User: The target is a phage head completion protein from Staphylococcus, possibly a single domain of it.

Target sequence: MRYDDRVNIVRKQDGAYNPDTGKKESINIVLFDNVPCNVNPLSPARAQASFGNVYQDITVIRLQRYNNDDLIRATHAYVNGRAYKIVKVVEYRHDIAIYANEVK

Starting minibinder: SMSYKEETIALIEEIKELIAEDDEENLSEIYSKLQLAYINRFALAEQHPDDPDLEELLEVINKLAEEYKRMKEKFEREHNQ

Backbone model:
């Protein structure tokens, strides 16, 4: 598997209070910065017939497994100028798969 | 904790119930649960590629996705009156 792309992974958190402005603001907590990844649709070929758009909307972002517990809190991924909302993170023995929908 | 297989089966049953209610407000929840069902079924296939139920589970999820599509199209037609 080739890791030719680079991903930024964040936790987007609403409602954080900002004492300087007196308001709750959205905060992006960077969990991974510019990490090597592989990006593909969830399934090529055989499984695409008759599934409608539900299956085709899922993108898989794969990265090598690191000792980092922060991925369970991840909400968004940015790769190749596209924003993705994370649906689920699955940790395998040697890699991690992030299943996501493109935003916009 | 539940296995990916148990989660997939539970999601399938929940989707069936939501579709049977025939309520437009359920469409977004059905869509989200369908995505999770696909993801959990793929995770099952990666961890247990010899599980004999893999093809049946995928076929069931695909059938539910078609039912969702028909349900969505029905409500879209109702809005075009």

What is the site like?

Reply: The target offers hydrophobic side chains on a helix (V54, Y55), strands (V87, V90, Y99) and loops (L42, F51, I58, Y92), alongside polar D57, R62, K88 and N101. The binder meets them mainly with helix 2. All structures and outcomes here are computed predictions, not measurements. Each design is compared with the parent sequence, the best so far.

User: Would a binder with E7T, F42Y and N62F lose grip on the target?

Reply: Yes, its predicted grip loosens greatly. In the parent, E7 forms a salt bridge with target K88, F42 meets target L42 and Y55, and N62 touches target F51. The variant cannot be placed reliably, so its contacts are unknown.

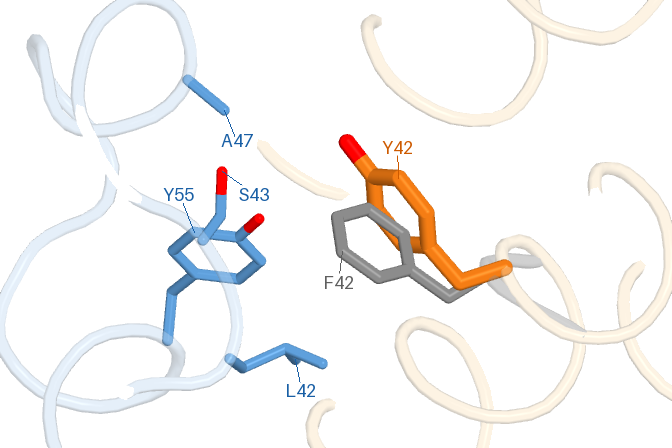
F42Y overlaid on the parent's pose, with the old side chain gray, the new one orange, and target L42, S43, A47 and Y55 blue. Only one of the repeated predictions is pictured each time, with dashes for its possible hydrogen bonds; some don't hold up in repeat predictions, and the text doesn't count them.

User: What happens to binding with E7V, Q35M and N62Y?

Reply: It is predicted to get much weaker, with no dependable pose. Valine cannot keep the salt bridge to target K88, and methionine lacks the amide that hydrogen-bonds to target N101. Either loss could contribute.

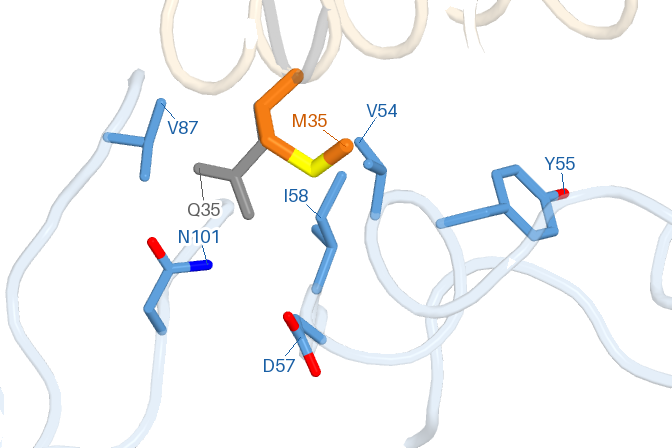
Q35M overlaid on the parent's pose, near target I58 and N101.

User: Are Y31F, N40M and A43V predicted to strengthen or weaken binding?

Reply: To weaken it. F31 and M40 give up hydrogen bonds to target D57 and K88, respectively. V43 reaches target Y99, but the binder shifts, and its Y38 and F42 leave target Y55.

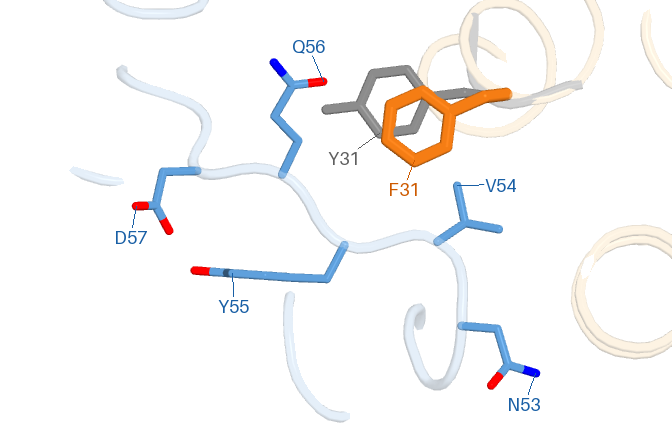
Y31F beside target V54, Q56 and D57.

User: Will Y38F, F42H and E46M let the binder engage more strongly?

Reply: Yes, more strongly in the prediction, and this becomes the parent sequence. F38 still rests against target V54 and Y55. H42 keeps target L42 and trades target Y55 for packing and a hydrogen bond with target Y99. M46 stays against target Y92 but loses the hydrogen bond to it and the salt bridge to target R62. Histidine's polar ring may suit this spot, though no mutation is isolated.

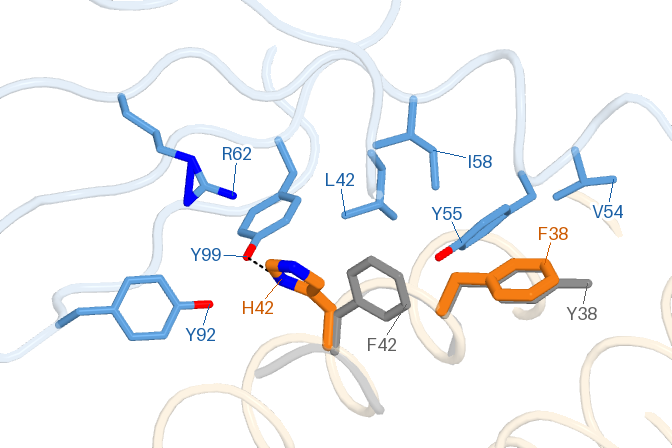
Y38F and F42H among target L42, V54, Y55 and Y99.

User: Are Q35H and R41Q likely to make the binder stickier?

Reply: No, it is predicted to be far less sticky. H35 keeps target I58 and hydrogen-bonds to target N101, but both it and binder L34 lose target V54, which may be the cost. Position 41 has no lasting contact either way.

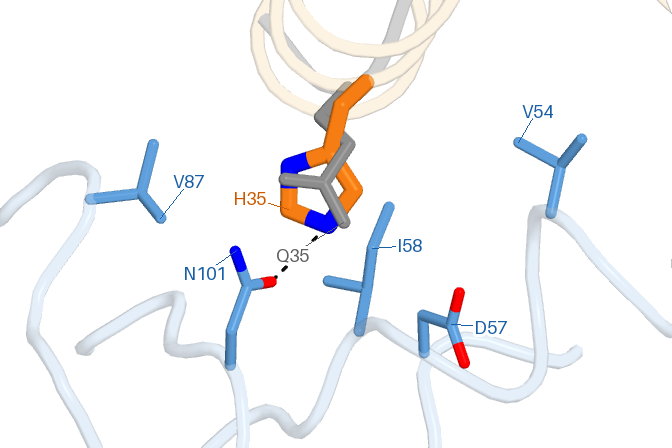
Q35H near target V54, I58 and N101.

User: Is binding diminished with F38H, N40Y and K69M?

Reply: Yes, predicted binding falls sharply. H38 trades target V54 for L42, Y40 retains a hydrogen bond to target K88, and M69 moves from target F51 and G52 to V54. The shifted binder loses its salt bridge to target K88 and hydrogen bond to target D57. Histidine may be too polar for position 38.

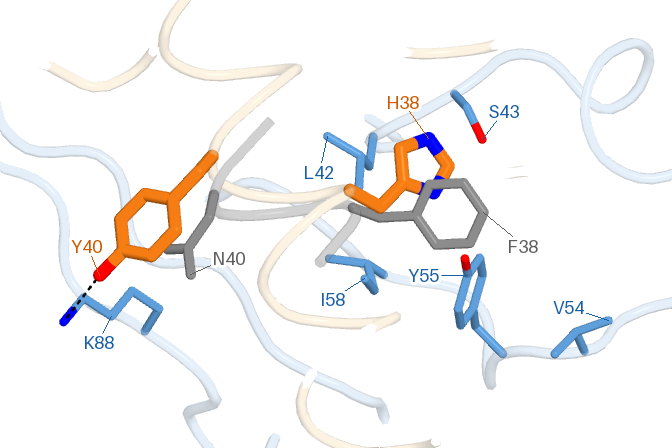
F38H and N40Y with target L42, V54, Y55 and K88.

User: Would E7Q, Y31R and F38D loosen the binder's grip?

Reply: Yes, its modelled grip is far looser. Q7 loses target K88, and the binder sits differently: R31 pairs with target D20, and D38 bonds to the backbone of target A16. Aspartate plausibly suits target V54 and Y55 poorly, since burying a charge is costly.

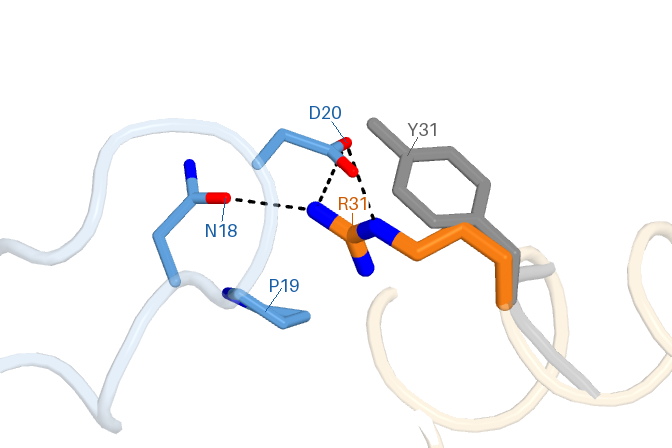
Y31R near target N18, P19 and D20, with the parent laid onto the new pose.

User: What happens if we go with L34I, E66N and Y68Q?

Reply: Predicted binding is roughly unchanged, so the parent stays. I34 preserves contact with target V54 while Q68 loses it, position 66 remains marginal, and binder L58 picks up target F51. The ring at 68 appears dispensable.

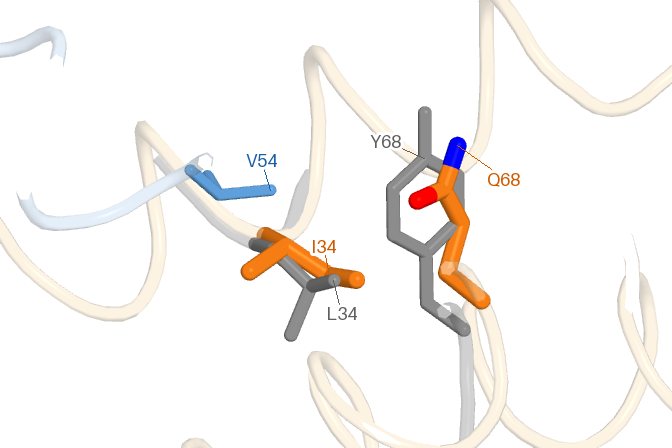
L34I and Y68Q around target V54.

User: Should Q35N, R41H and M46E strengthen or weaken binding?

Reply: They are predicted to weaken it greatly. The shorter N35 loses target V54 but bonds to target N101, H41 makes no stable contact, and E46 recovers its polar links to target R62 and Y92. Binder E55 also pairs with target R46. These contacts do not explain the drop.

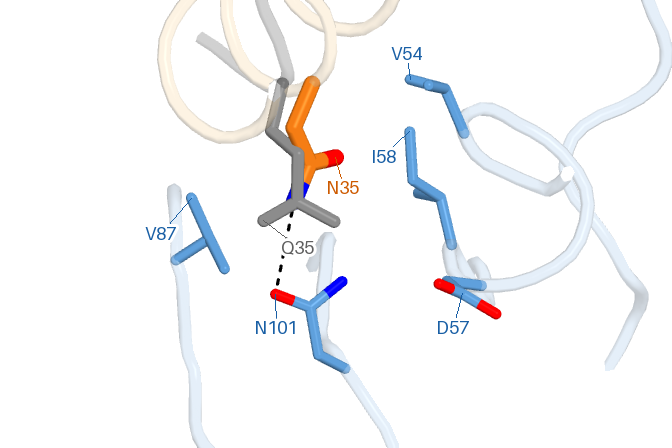
Q35N near target V54, I58 and N101.

User: Will Q35L, Q47T and E66K make engagement stronger?

Reply: No, it is expected to be much weaker. The parent's Q35 lies against target V54 and I58, and its Q47 against target Y92. Shorter, branched replacements may fit poorly, but no trustworthy pose emerges to show it.

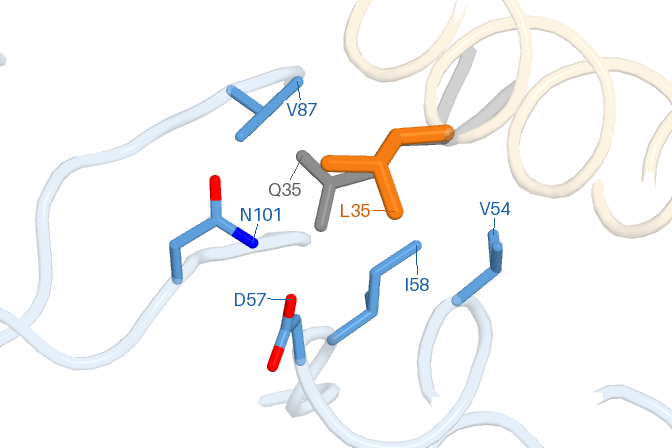
Q35L beside target V54, I58 and N101.

User: Is a design with H42F, A43D and E66V likely to be stickier?

Reply: No, far less sticky by prediction, and its placement is uncertain. Phenylalanine cannot reproduce histidine's hydrogen bond to target Y99, and D43 would put a charge where alanine meets target V90.

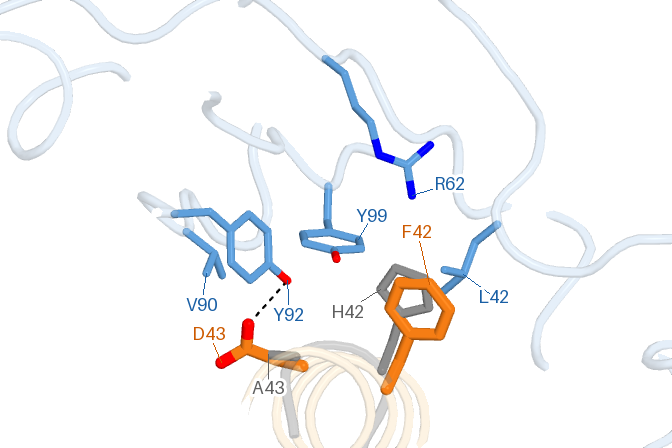
H42F and A43D with target L42, V90 and Y99.

User: Do Q35Y, L36W and Q47W diminish binding?

Reply: Yes, computed binding drops steeply. Large rings replace side chains near target I58, V87 and Y92, respectively. Crowding is plausible, though there is no reliable pose to inspect.

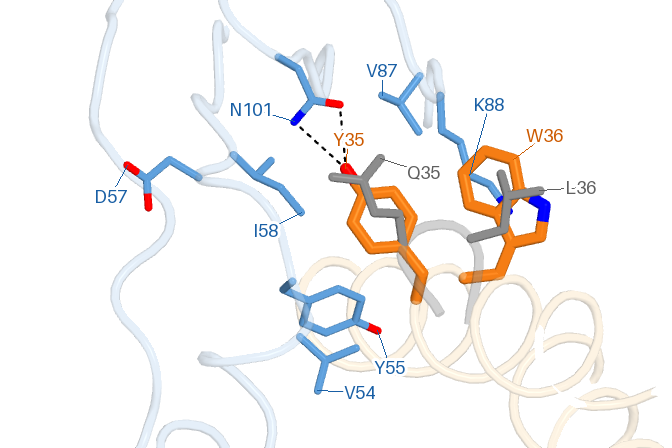
Q35Y and L36W near target I58, V87 and K88.

User: Would the binder lose grip with Q35T and R41L?

Reply: Yes, its predicted grip loosens. L41 gains target F51, but T35 keeps only target I58. As the pose shifts, binder L34 leaves target V54, and binder Y31 loses its bond to target D57.

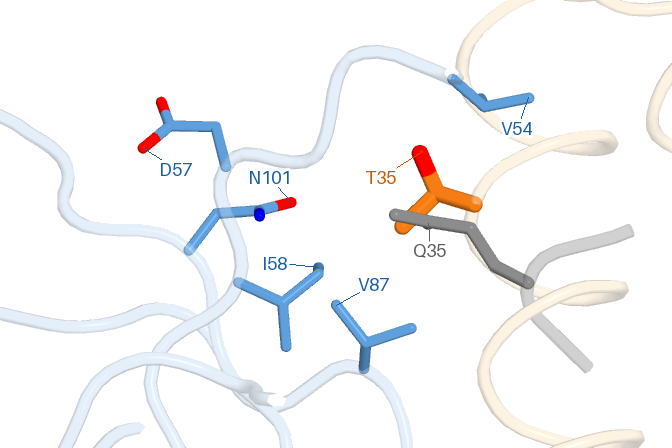
Q35T beside target V54, D57 and I58.

User: What do E7D, I39W and A43L do to binding?

Reply: It gets much weaker in the prediction, with no settled pose. The parent's I39 nestles among target I58, V87, K88 and Y99, and its A43 meets target V90. Larger side chains may not fit there.

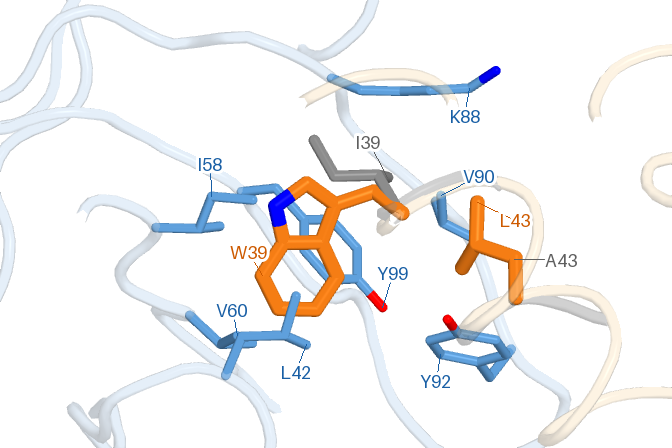
I39W and A43L overlaid on the parent's pose, near target I58, K88, V90 and Y99.

User: Are Y31R, I39V and E66F expected to strengthen or weaken binding?

Reply: They are expected to weaken it greatly, and the new contacts are uncertain. Arginine replaces the tyrosine that meets target V54 and D57, while valine may underfill the space I39 occupies.

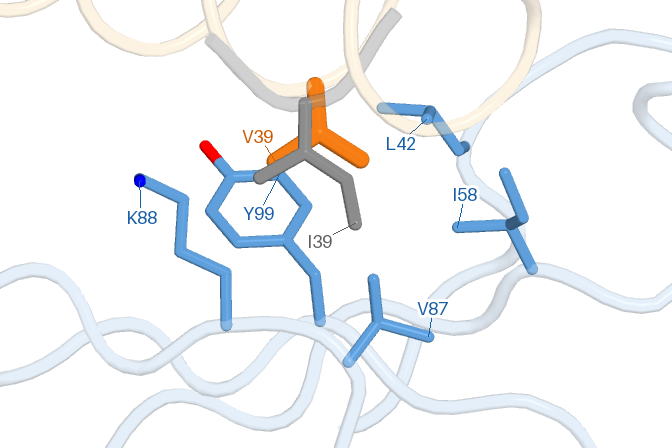
I39V among target I58, V87, K88 and Y99.

User: Will the binder engage more strongly with F38L and A43I?

Reply: No, less strongly as modelled. L38 swaps target V54 for I58. I43 adds target K88 and Y99, but binder M46 loses target Y92. The extra bulk at 43 may disturb neighboring packing.

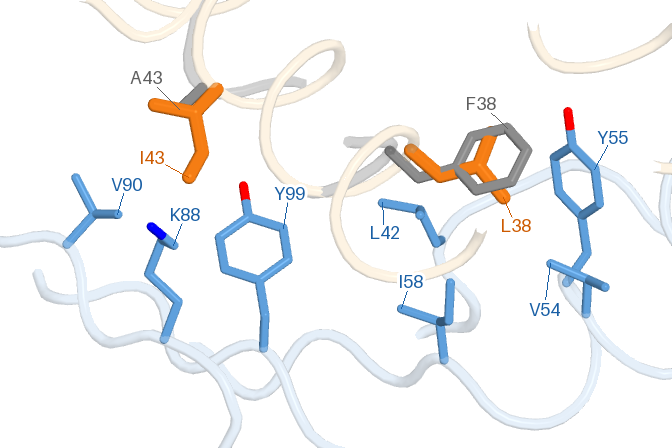
F38L and A43I with target Y55, I58, V90 and Y99.

User: Are T8V and F38Y likely to make it stickier?

Reply: Yes, it is predicted to be stickier, and both carry forward. The restored Y38 keeps target V54 and Y55 and adds target I58, although binder E7 loses its salt bridge. Position 8 has no persistent target contact before or after, so any contribution from valine is probably indirect.

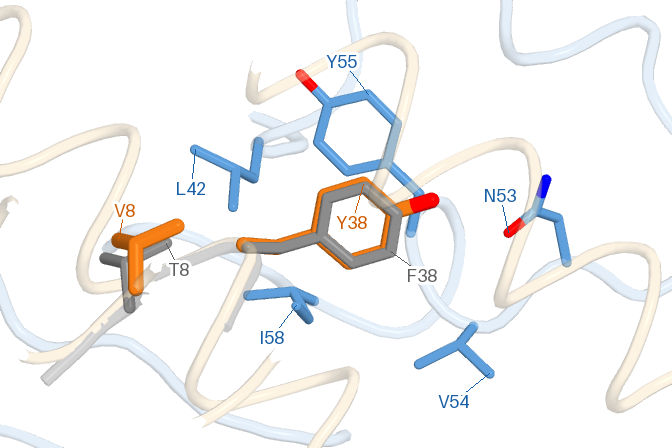
F38Y and T8V, with target V54, Y55 and I58.

User: Is binding diminished with N40D, E66K and Y68E?

Reply: No, predicted binding is enhanced, making this the parent sequence. D40 turns a hydrogen bond with target K88 into a salt bridge, and binder E7 pairs with that lysine again. K66 gains target S50 and F51, while E68 only grazes target V54 and binder Y38 loses target I58. Charge pairing may help, but the mutations' effects cannot be separated.

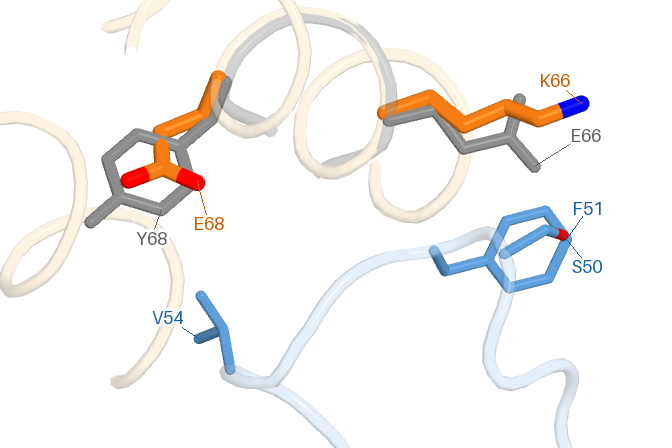
E66K and Y68E near target S50, F51 and V54.

User: Would Y31W, L34M and Y38W cost the binder its grip?

Reply: Yes, its modelled grip loosens greatly. All three positions exchange target V54 for Q56, which M34 only brushes, and the hydrogen bond to target D57 disappears. The tryptophans may be too bulky to gather around that valine.

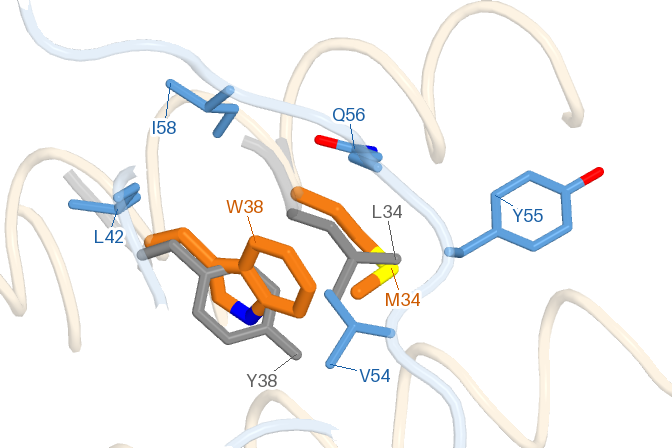
Y38W and L34M with target V54, Q56 and I58.

User: Which design is best overall?

Reply: The one carrying T8V, N40D, F42H, E46M, E66K and Y68E. It is predicted to bind far better than the start, with a confidently modelled interface.

Its sequence: SMSYKEEVIALIEEIKELIAEDDEENLSEIYSKLQLAYIDRHALAMQHPDDPDLEELLEVINKLAKEEKRMKEKFEREHNQ

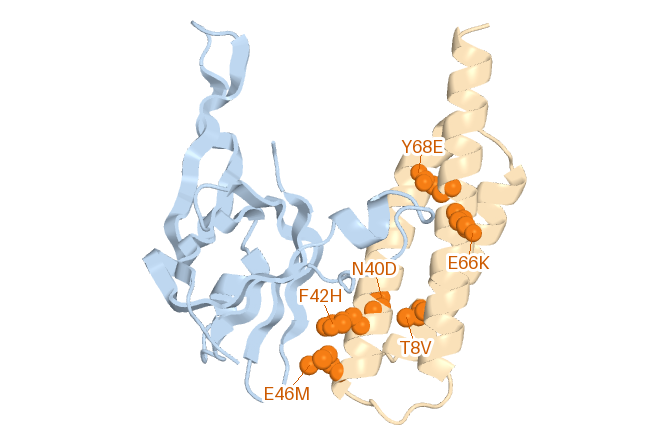
The whole final complex, with the target pale blue, the binder pale orange and side chains changed from the start as orange spheres.

User: What does this target want from a binder?

Reply: The predictions favor a helix 2 that surrounds target V54 with Y31, an aliphatic residue at 34, Q35, and tyrosine or phenylalanine at 38. Binder Y31 and Q35 also hydrogen-bond to target D57 and N101. Further along, they favor isoleucine at 39 against the target's strands, histidine at 42 bonding to target Y99, and a small A43 joining M46 and Q47 at target Y92. Acidic residues at 7 and 40 complement target K88, while binder N62 and K66 cover target F51.

They disfavor replacing binder Y31, Q35 or I39, enlarging A43, or putting histidine, aspartate, leucine or tryptophan at 38. Because every design changes several positions, each of these preferences is an inference.